The target is a DUF3224 family protein.

Target sequence: MLAFGTVKLKGMDEKFDQNTGLTRSLVNHRYNGDIDAEARFECLTYAPCANTASFVGLEYLSGRIGGRTGGFILQHVGSIKAGRYESTLNVLSGSGTGDLAGIRGHGCTTWDGGAEQSSQVLLEYTFE

Starting nanobody sequence: EVQLVESGGGLVQAGGSLRLSCVASGITISGYAMAWYRQPPGNERDWVATIGASSTDYADSVKGRFTVSRDNAKNTLYLQMNSLEPEDTATYYCWDSRFLIWGQGTLVTVSS

Co-folded model of the target and the binder:
Amino acid sequence: MLAFGTVKLKGMDEKFDQNTGLTRSLVNHRYNGDIDAEARFECLTYAPCANTASFVGLEYLSGRIGGRTGGFILQHVGSIKAGRYESTLNVLSGSGTGDLAGIRGHGCTTWDGGAEQSSQVLLEYTFE
Amino acid sequence: EVQLVESGGGLVQAGGSLRLSCVASGITISGYAMAWYRQPPGNERDWVATIGASSTDYADSVKGRFTVSRDNAKNTLYLQMNSLEPEDTATYYCWDSRFLIWGQGTLVTVSS
């Protein structure tokens, strides 16, 4: 099954650790499209210079995918380079709740720095 | 296009105060993480303060003397700097976490 959507950044808090150069972020996302959900993304980011960062994190989504309602967790591994945002997504096995129990999948997000502060998301998913 | 423009720098005597401004255009700053950094002459850029949706954080060297804030209606980030010391001499930059961008900087010189 294939889901397309957009992800909009709705709010953000950060704590910078000056000893390590790492930033811990708490980000609120809104998914629209085939994924219709509120999400909370917790990530760790390393940004050595302007326009360049690497990040990893876990995102809890609550809402609907493909007409099924529930929650699940997406793992992100991603980067920002020259204004281009990309992440690889994996659904954490066992994280599905409600009608999303047994969800598995993988996908990506991308954003090319357009005027809209939203990313494109593609998720290929199945149920066990 | 997203731009950040700092202003308010200048020459001040030790013990004095300045307020720096960073006007954002092309983006809304309310609810997002933004920061102030500074680069002392001949040195690396150092983190100063961060403001997020619900929190603020400060480098140990400026705690109690500097306050970060913002005016959402004016889309402007502020840094209030009190009890300035010669070690605070630097070019000050604002930074946006979403776009990983800097402003052009504003110079603060603190004389003894």

Nothing was measured in a lab: the structures were predicted, and each effect was judged from the computed interface.

## Step 1: G31L/S55L

Binder G31 in CDR1 made a backbone hydrogen bond with target M12, and S55 in CDR2 hydrogen-bonded to target D13. Taking on G31L/S55L improved predicted binding, making this the working design.

Both leucines kept the backbone bonds, with L31 now against target K10 and L55 against D13. The added packing probably outweighed the losses, which included hydrogen bonds from the serine hydroxyl and binder Y32 and L100.

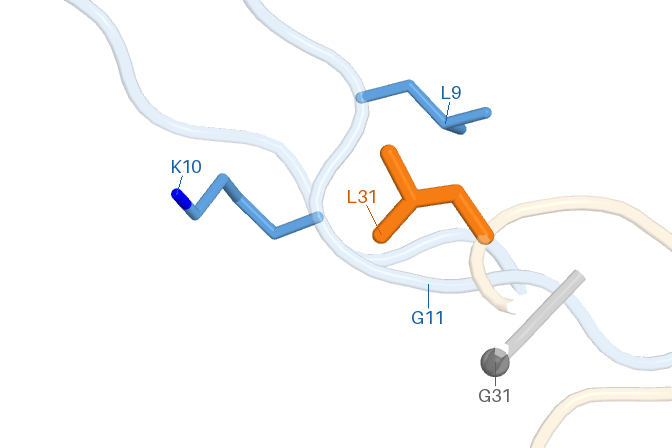
G31L beside target L9, K10 and G11, with the old side chain gray, the new one orange and the target blue. These views use one predicted model apiece and draw its polar contacts as dashes; the text goes by what most predictions agree on, which may be fewer bonds.

## Step 2: D57Q/F99N

Binder D57 formed a salt bridge with target K15, while F99 in CDR3 rested on target W111. With D57Q/F99N, predicted binding went up, and both swaps were kept.

Q57 lay along K15 and hydrogen-bonded to the target backbone at F16, while N99 still touched W111. Glutamine's longer reach may have repaid the lost salt bridge, though neither swap was tested alone.

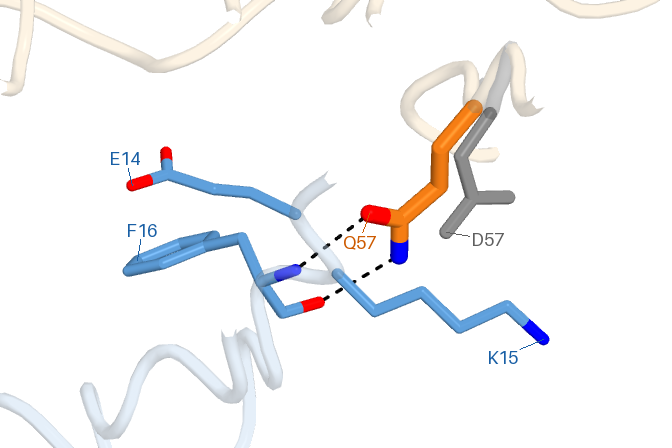
D57Q beside target E14, K15 and F16.

## Step 3: Y32G/L55G/L100V

Here binder Y32, which touched target L9, was swapped along with L55 (on target D13) and L100 (on target N51, T52 and I80). Modelled binding was diminished.

G32 hardly reached L9, G55 kept only its backbone bond, and V100 lost T52. Shortening three side chains likely removed too much packing.

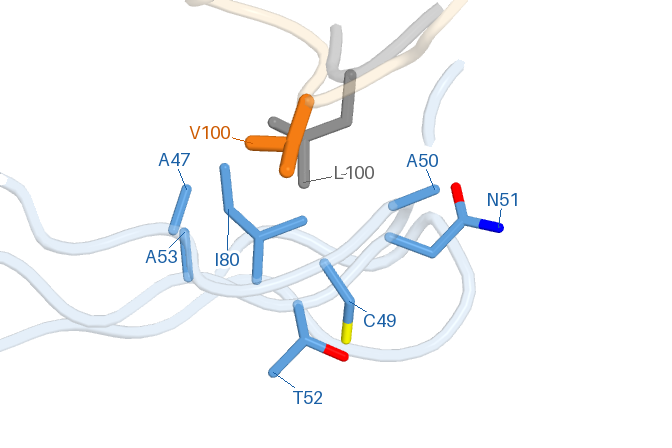
L100V among target residues including N51, T52 and I80.

## Step 4: A53S/S54T

Binder A53 bonded through its backbone to target M12 and D13, and S54 also bonded to D13. With A53S/S54T, the predicted hold was essentially unchanged, and the pair was not kept.

S53 added a hydrogen bond to the M12 backbone, and T54 reproduced serine's bonds. The extra bond may only have replaced one to water.

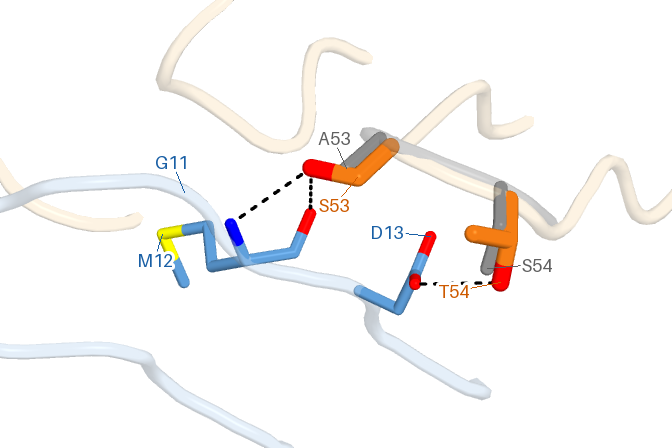
A53S/S54T beside target G11, M12 and D13.

## Step 5: G26V/Y32K

The backbone of binder G26 bonded to target Q117, and Y32 leaned on target L9. In the model, G26V/Y32K disfavored binding.

V26 touched target A115 instead, and K32 left L9 to bond with Q117. Lysine was plausibly a poor substitute for a ring against leucine, although losing glycine's flexibility could also have mattered.

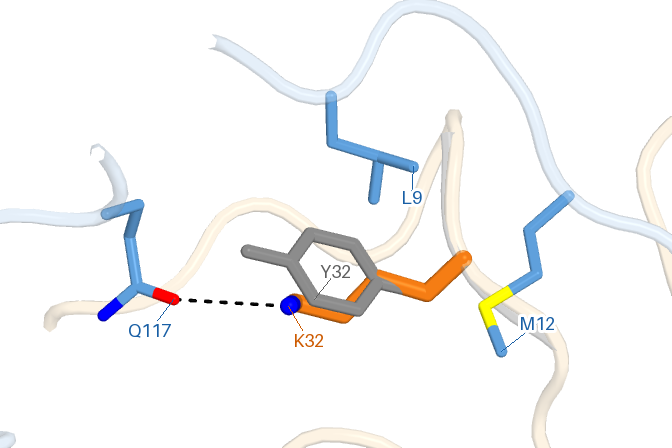
Y32K with target L9, M12 and Q117.

## Step 6: Y32F/G52A

Binder Y32 sat against target L9, while G52 only grazed target M12 and D13. The result of Y32F/G52A was a large loss of predicted binding.

No reliable pose emerged, so there were no contacts to interpret. One guess is that the new methyl at 52 crowded CDR2 against the target strand.

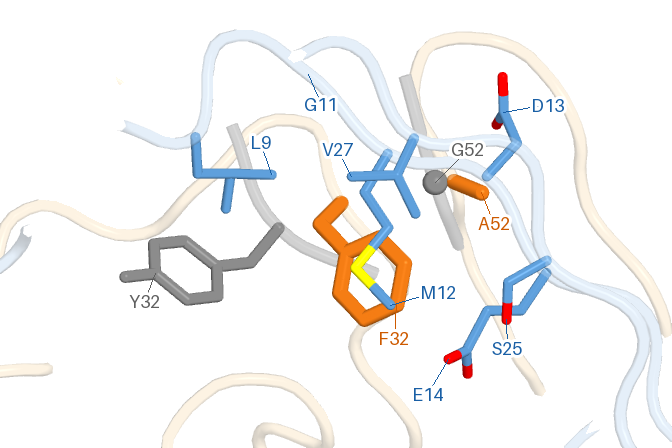
Y32F/G52A laid onto the earlier design's pose, near target L9, M12 and D13.

## Step 7: G26L/A53L

Both binder residues bonded through their backbones, G26 to target Q117 and A53 to target M12 and D13. With G26L/A53L, predicted binding stayed about level, and the working design stood.

L26 lost its bond and merely brushed target A115 and Q117, while L53 kept both of its bonds. Position 53 probably tolerated the bulk because its backbone did the work.

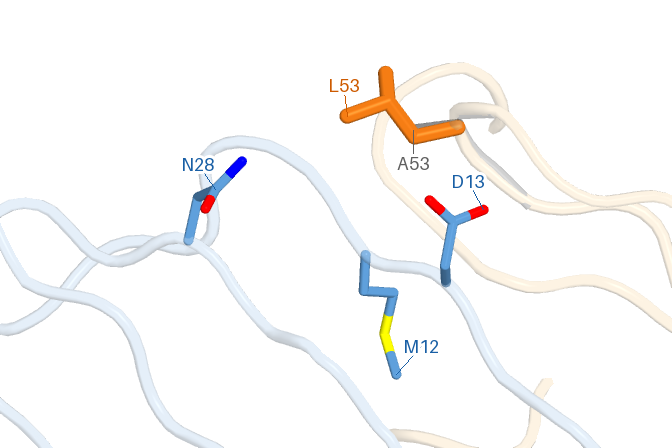
A53L with target M12, D13 and N28.

## Step 8: L31G/S97F

This step examined binder L31, which touched target L9 and K10 and bonded to M12, together with S97, which hydrogen-bonded to target E14. Computed binding was sharply diminished.

The complex could not be modelled with confidence. Glycine removed a packing side chain, and phenylalanine put bulk where a hydroxyl had met a carboxylate, so either could have been responsible.

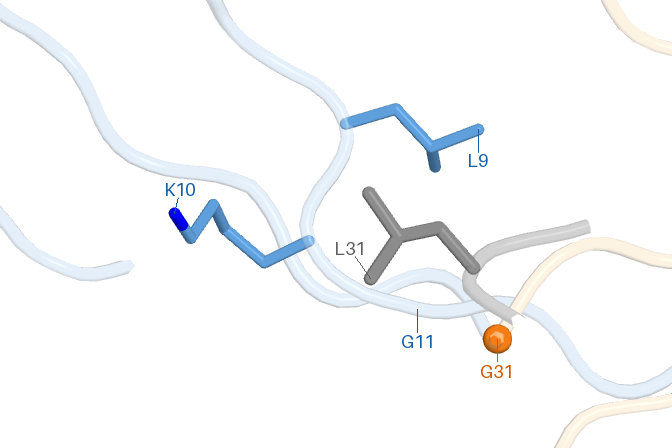
L31G beside target L9, K10 and G11.

## Step 9: A53S/A59Q/W95M

Binder A53 had its backbone bonds to target M12 and D13, while A59 and W95 only skimmed target Q18 and A50, respectively. With A53S/A59Q/W95M, the predicted hold tightened, and all three entered the working design.

S53 again added a bond to M12, Q59 stayed marginal, and M95 made no lasting contact. Binder T50 also gained contact with target E14. Since A53S had brought no gain alongside S54T, the contacts did not settle which swap helped.

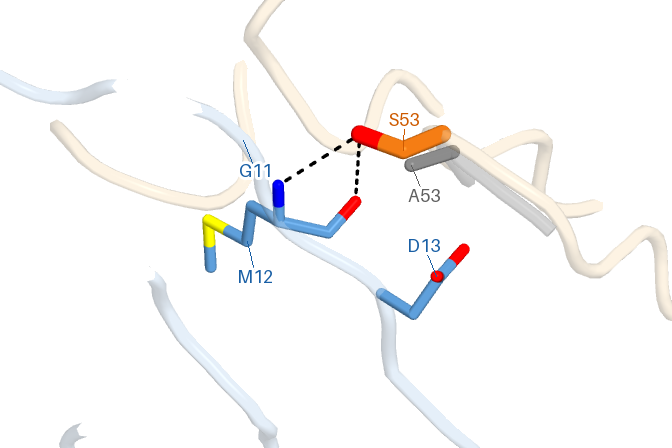
A53S beside target G11, M12 and D13.

## Step 10: S53D/Q57W/R98V

Binder S53 bonded to target M12 and D13, Q57 engaged target K15 and F16, and R98 touched M12 and bonded to target H29. Taking on S53D/Q57W/R98V caused a steep loss of predicted binding.

The binder's placement became uncertain. Aspartate may have been repelled by D13, and the other swaps replaced side chains that had made hydrogen bonds.

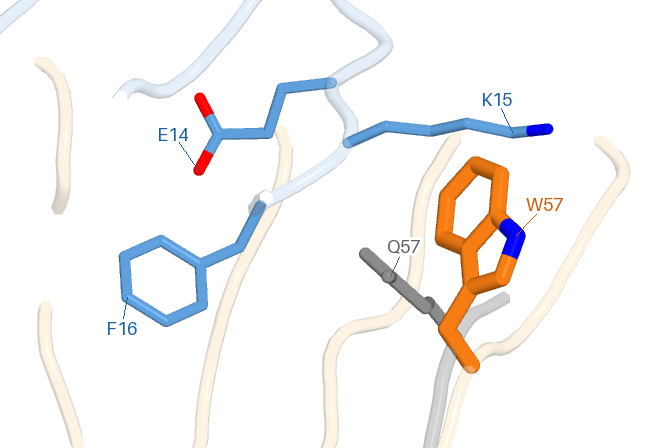
Q57W laid onto the earlier design's pose, beside target E14, K15 and F16.

## Step 11: L55S/Q57S/M95W

Binder L55 covered target D13, Q57 spanned target K15 and F16, and M95 had no steady partner. With L55S/Q57S/M95W, predicted binding went down a long way.

S55 regained its bond to D13, but S57 scarcely touched target E14, apparently too short to replace glutamine. W95 made no steady contact, while binder W102 lost target A50 and R98 lost its packing against target H29.

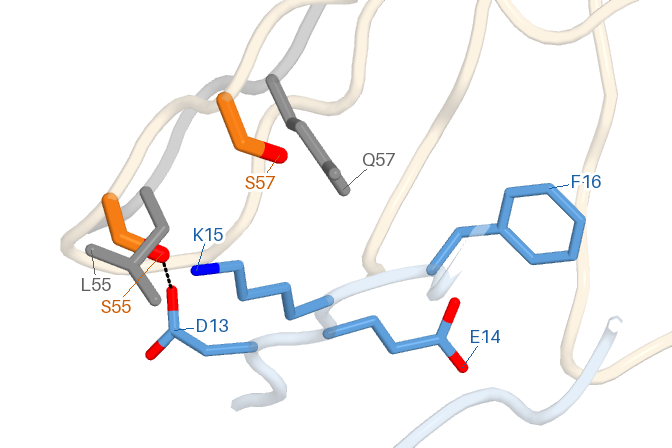
L55S/Q57S along target D13, E14, K15 and F16.

## Step 12: I27R/R98Y

Here the swaps were at binder I27, which touched target Q117, and R98, which met target M12 and H29. Predicted binding was diminished.

R27 added a bond to the backbone of target A115. Y98 kept a bond to H29 and nestled against target L9, M12, V27 and Y85. These richer contacts did not explain the decline.

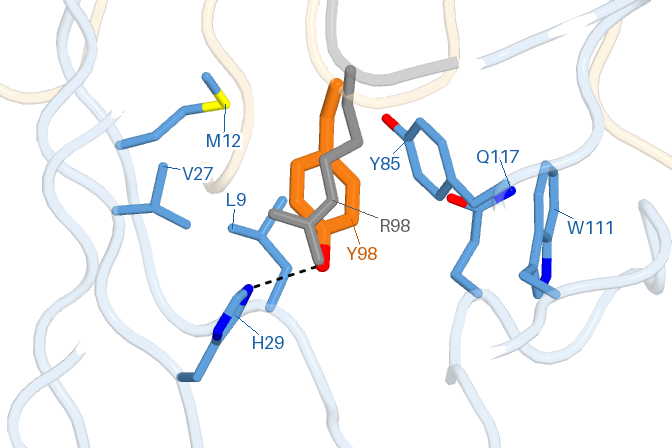
R98Y among target residues including L9, M12, V27, H29 and Y85.

## Step 13: L31G/Y32F

Binder L31 lay over target L9 and K10, with Y32 also on L9. With L31G/Y32F, the modelled hold loosened greatly.

G31 retained only the backbone bond to target M12, F32 still touched L9, and binder R98 lost its packing against target H29. Losing leucine's surface was a plausible cause, but the missing tyrosine hydroxyl could not be excluded.

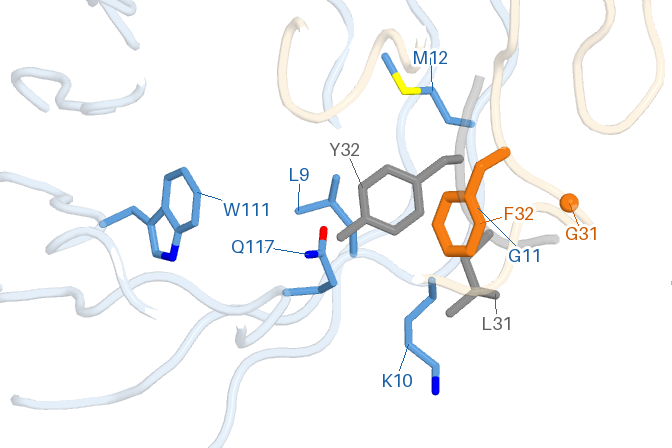
L31G/Y32F near target L9, K10, G11 and M12.

## Step 14: R98I/L100M

Binder R98 engaged target M12 and H29, and L100 sat against target T52, A53 and I80. Within CDR3, R98I/L100M strongly disfavored predicted binding.

I98 touched target L9 and M12 but lost H29, while M100 spread across target A47, N51, A53 and I80. Binder L31 also lost its backbone bond to M12, suggesting that nonpolar contact had not made up for the hydrogen bonds.

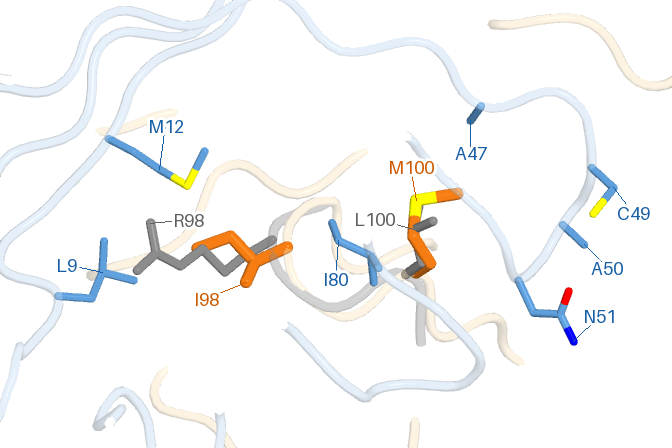
R98I/L100M near target L9, M12, A47, N51 and I80.

## Step 15: S53A/L55P/N99S

Binder S53 bonded to target M12 and D13, the L55 backbone bonded to D13, and N99 lightly brushed target I80, G83 and W111. The result of S53A/L55P/N99S was a severe loss of predicted binding.

No trustworthy pose was found. Alanine at 53 had served earlier, so proline was a likelier suspect: it has no backbone NH to offer D13. N99S may also have contributed.

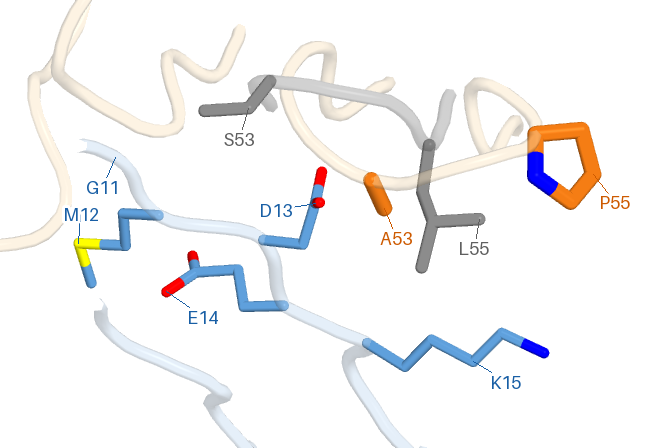
S53A/L55P laid onto the earlier design's pose, along target G11 through K15.

## Step 16: M34I

Binder M34 in CDR1 had no stable contact with the target. With M34I alone, predicted binding went up, and the swap was kept.

I34 made no stable contact either. However, binder V2 reached target G114, and target E116 gained a hydrogen bond from binder Y32 and a salt bridge from R98, while binder L31 let go of target L9. Position 34 usually faces the nanobody core, so isoleucine may have repositioned the loops from beneath.

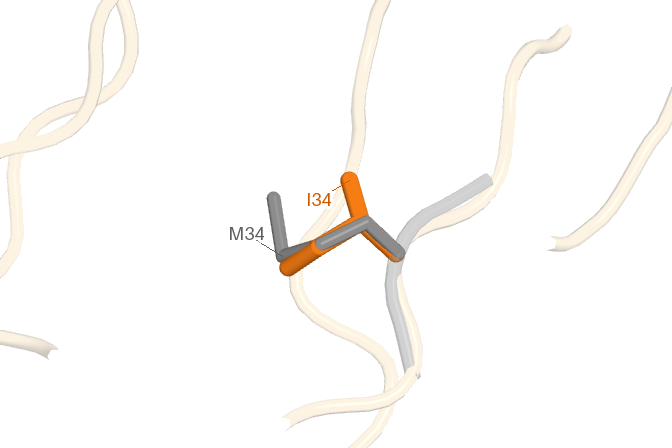
M34I, with no target residue close enough to draw.

## What the predictions favored

The best design carried G31L/M34I/A53S/S55L/D57Q/A59Q/W95M/F99N. Its interface was confidently modelled, and its predicted binding was far better than at the start.

Final sequence: EVQLVESGGGLVQAGGSLRLSCVASGITISLYAIAWYRQPPGNERDWVATIGSSLTQYQDSVKGRFTVSRDNAKNTLYLQMNSLEPEDTATYYCMDSRNLIWGQGTLVTVSS

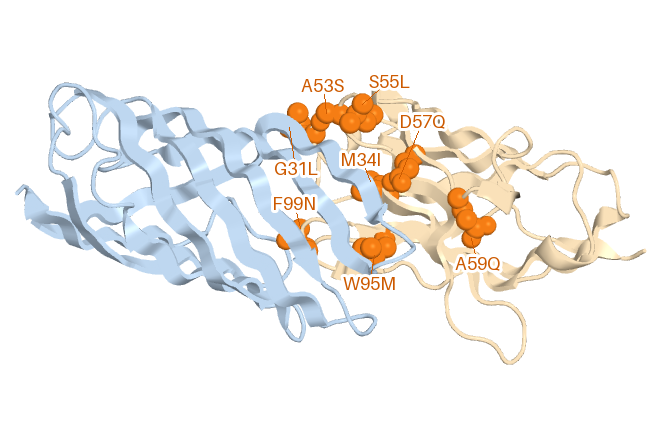
The whole final complex, with the target pale blue, the binder pale orange and the side chains changed from the start as orange spheres.

The predictions favored a binder that followed the target strand from L9 to F16, with backbone bonds from binder positions 31 and 53 to M12 and from 53 through 55 to D13. Around these, they favored leucines at binder 31 and 55, tyrosine at 32, glutamine at 57, and small hydroxyl side chains at 54 and 97 for target D13 and E14. Farther along the binder, R98 linked target H29 and E116, N99 bonded to target W111, and L100 covered the patch around target I80. Isoleucine at binder 34 was the only gain traced to a single swap.

The changes to avoid, all inferred from combined swaps, were shrinking binder 31, 55 or 57, replacing Y32, R98 or L100, adding bulk at 52 or 97, and putting an acid at 53 or proline at 55.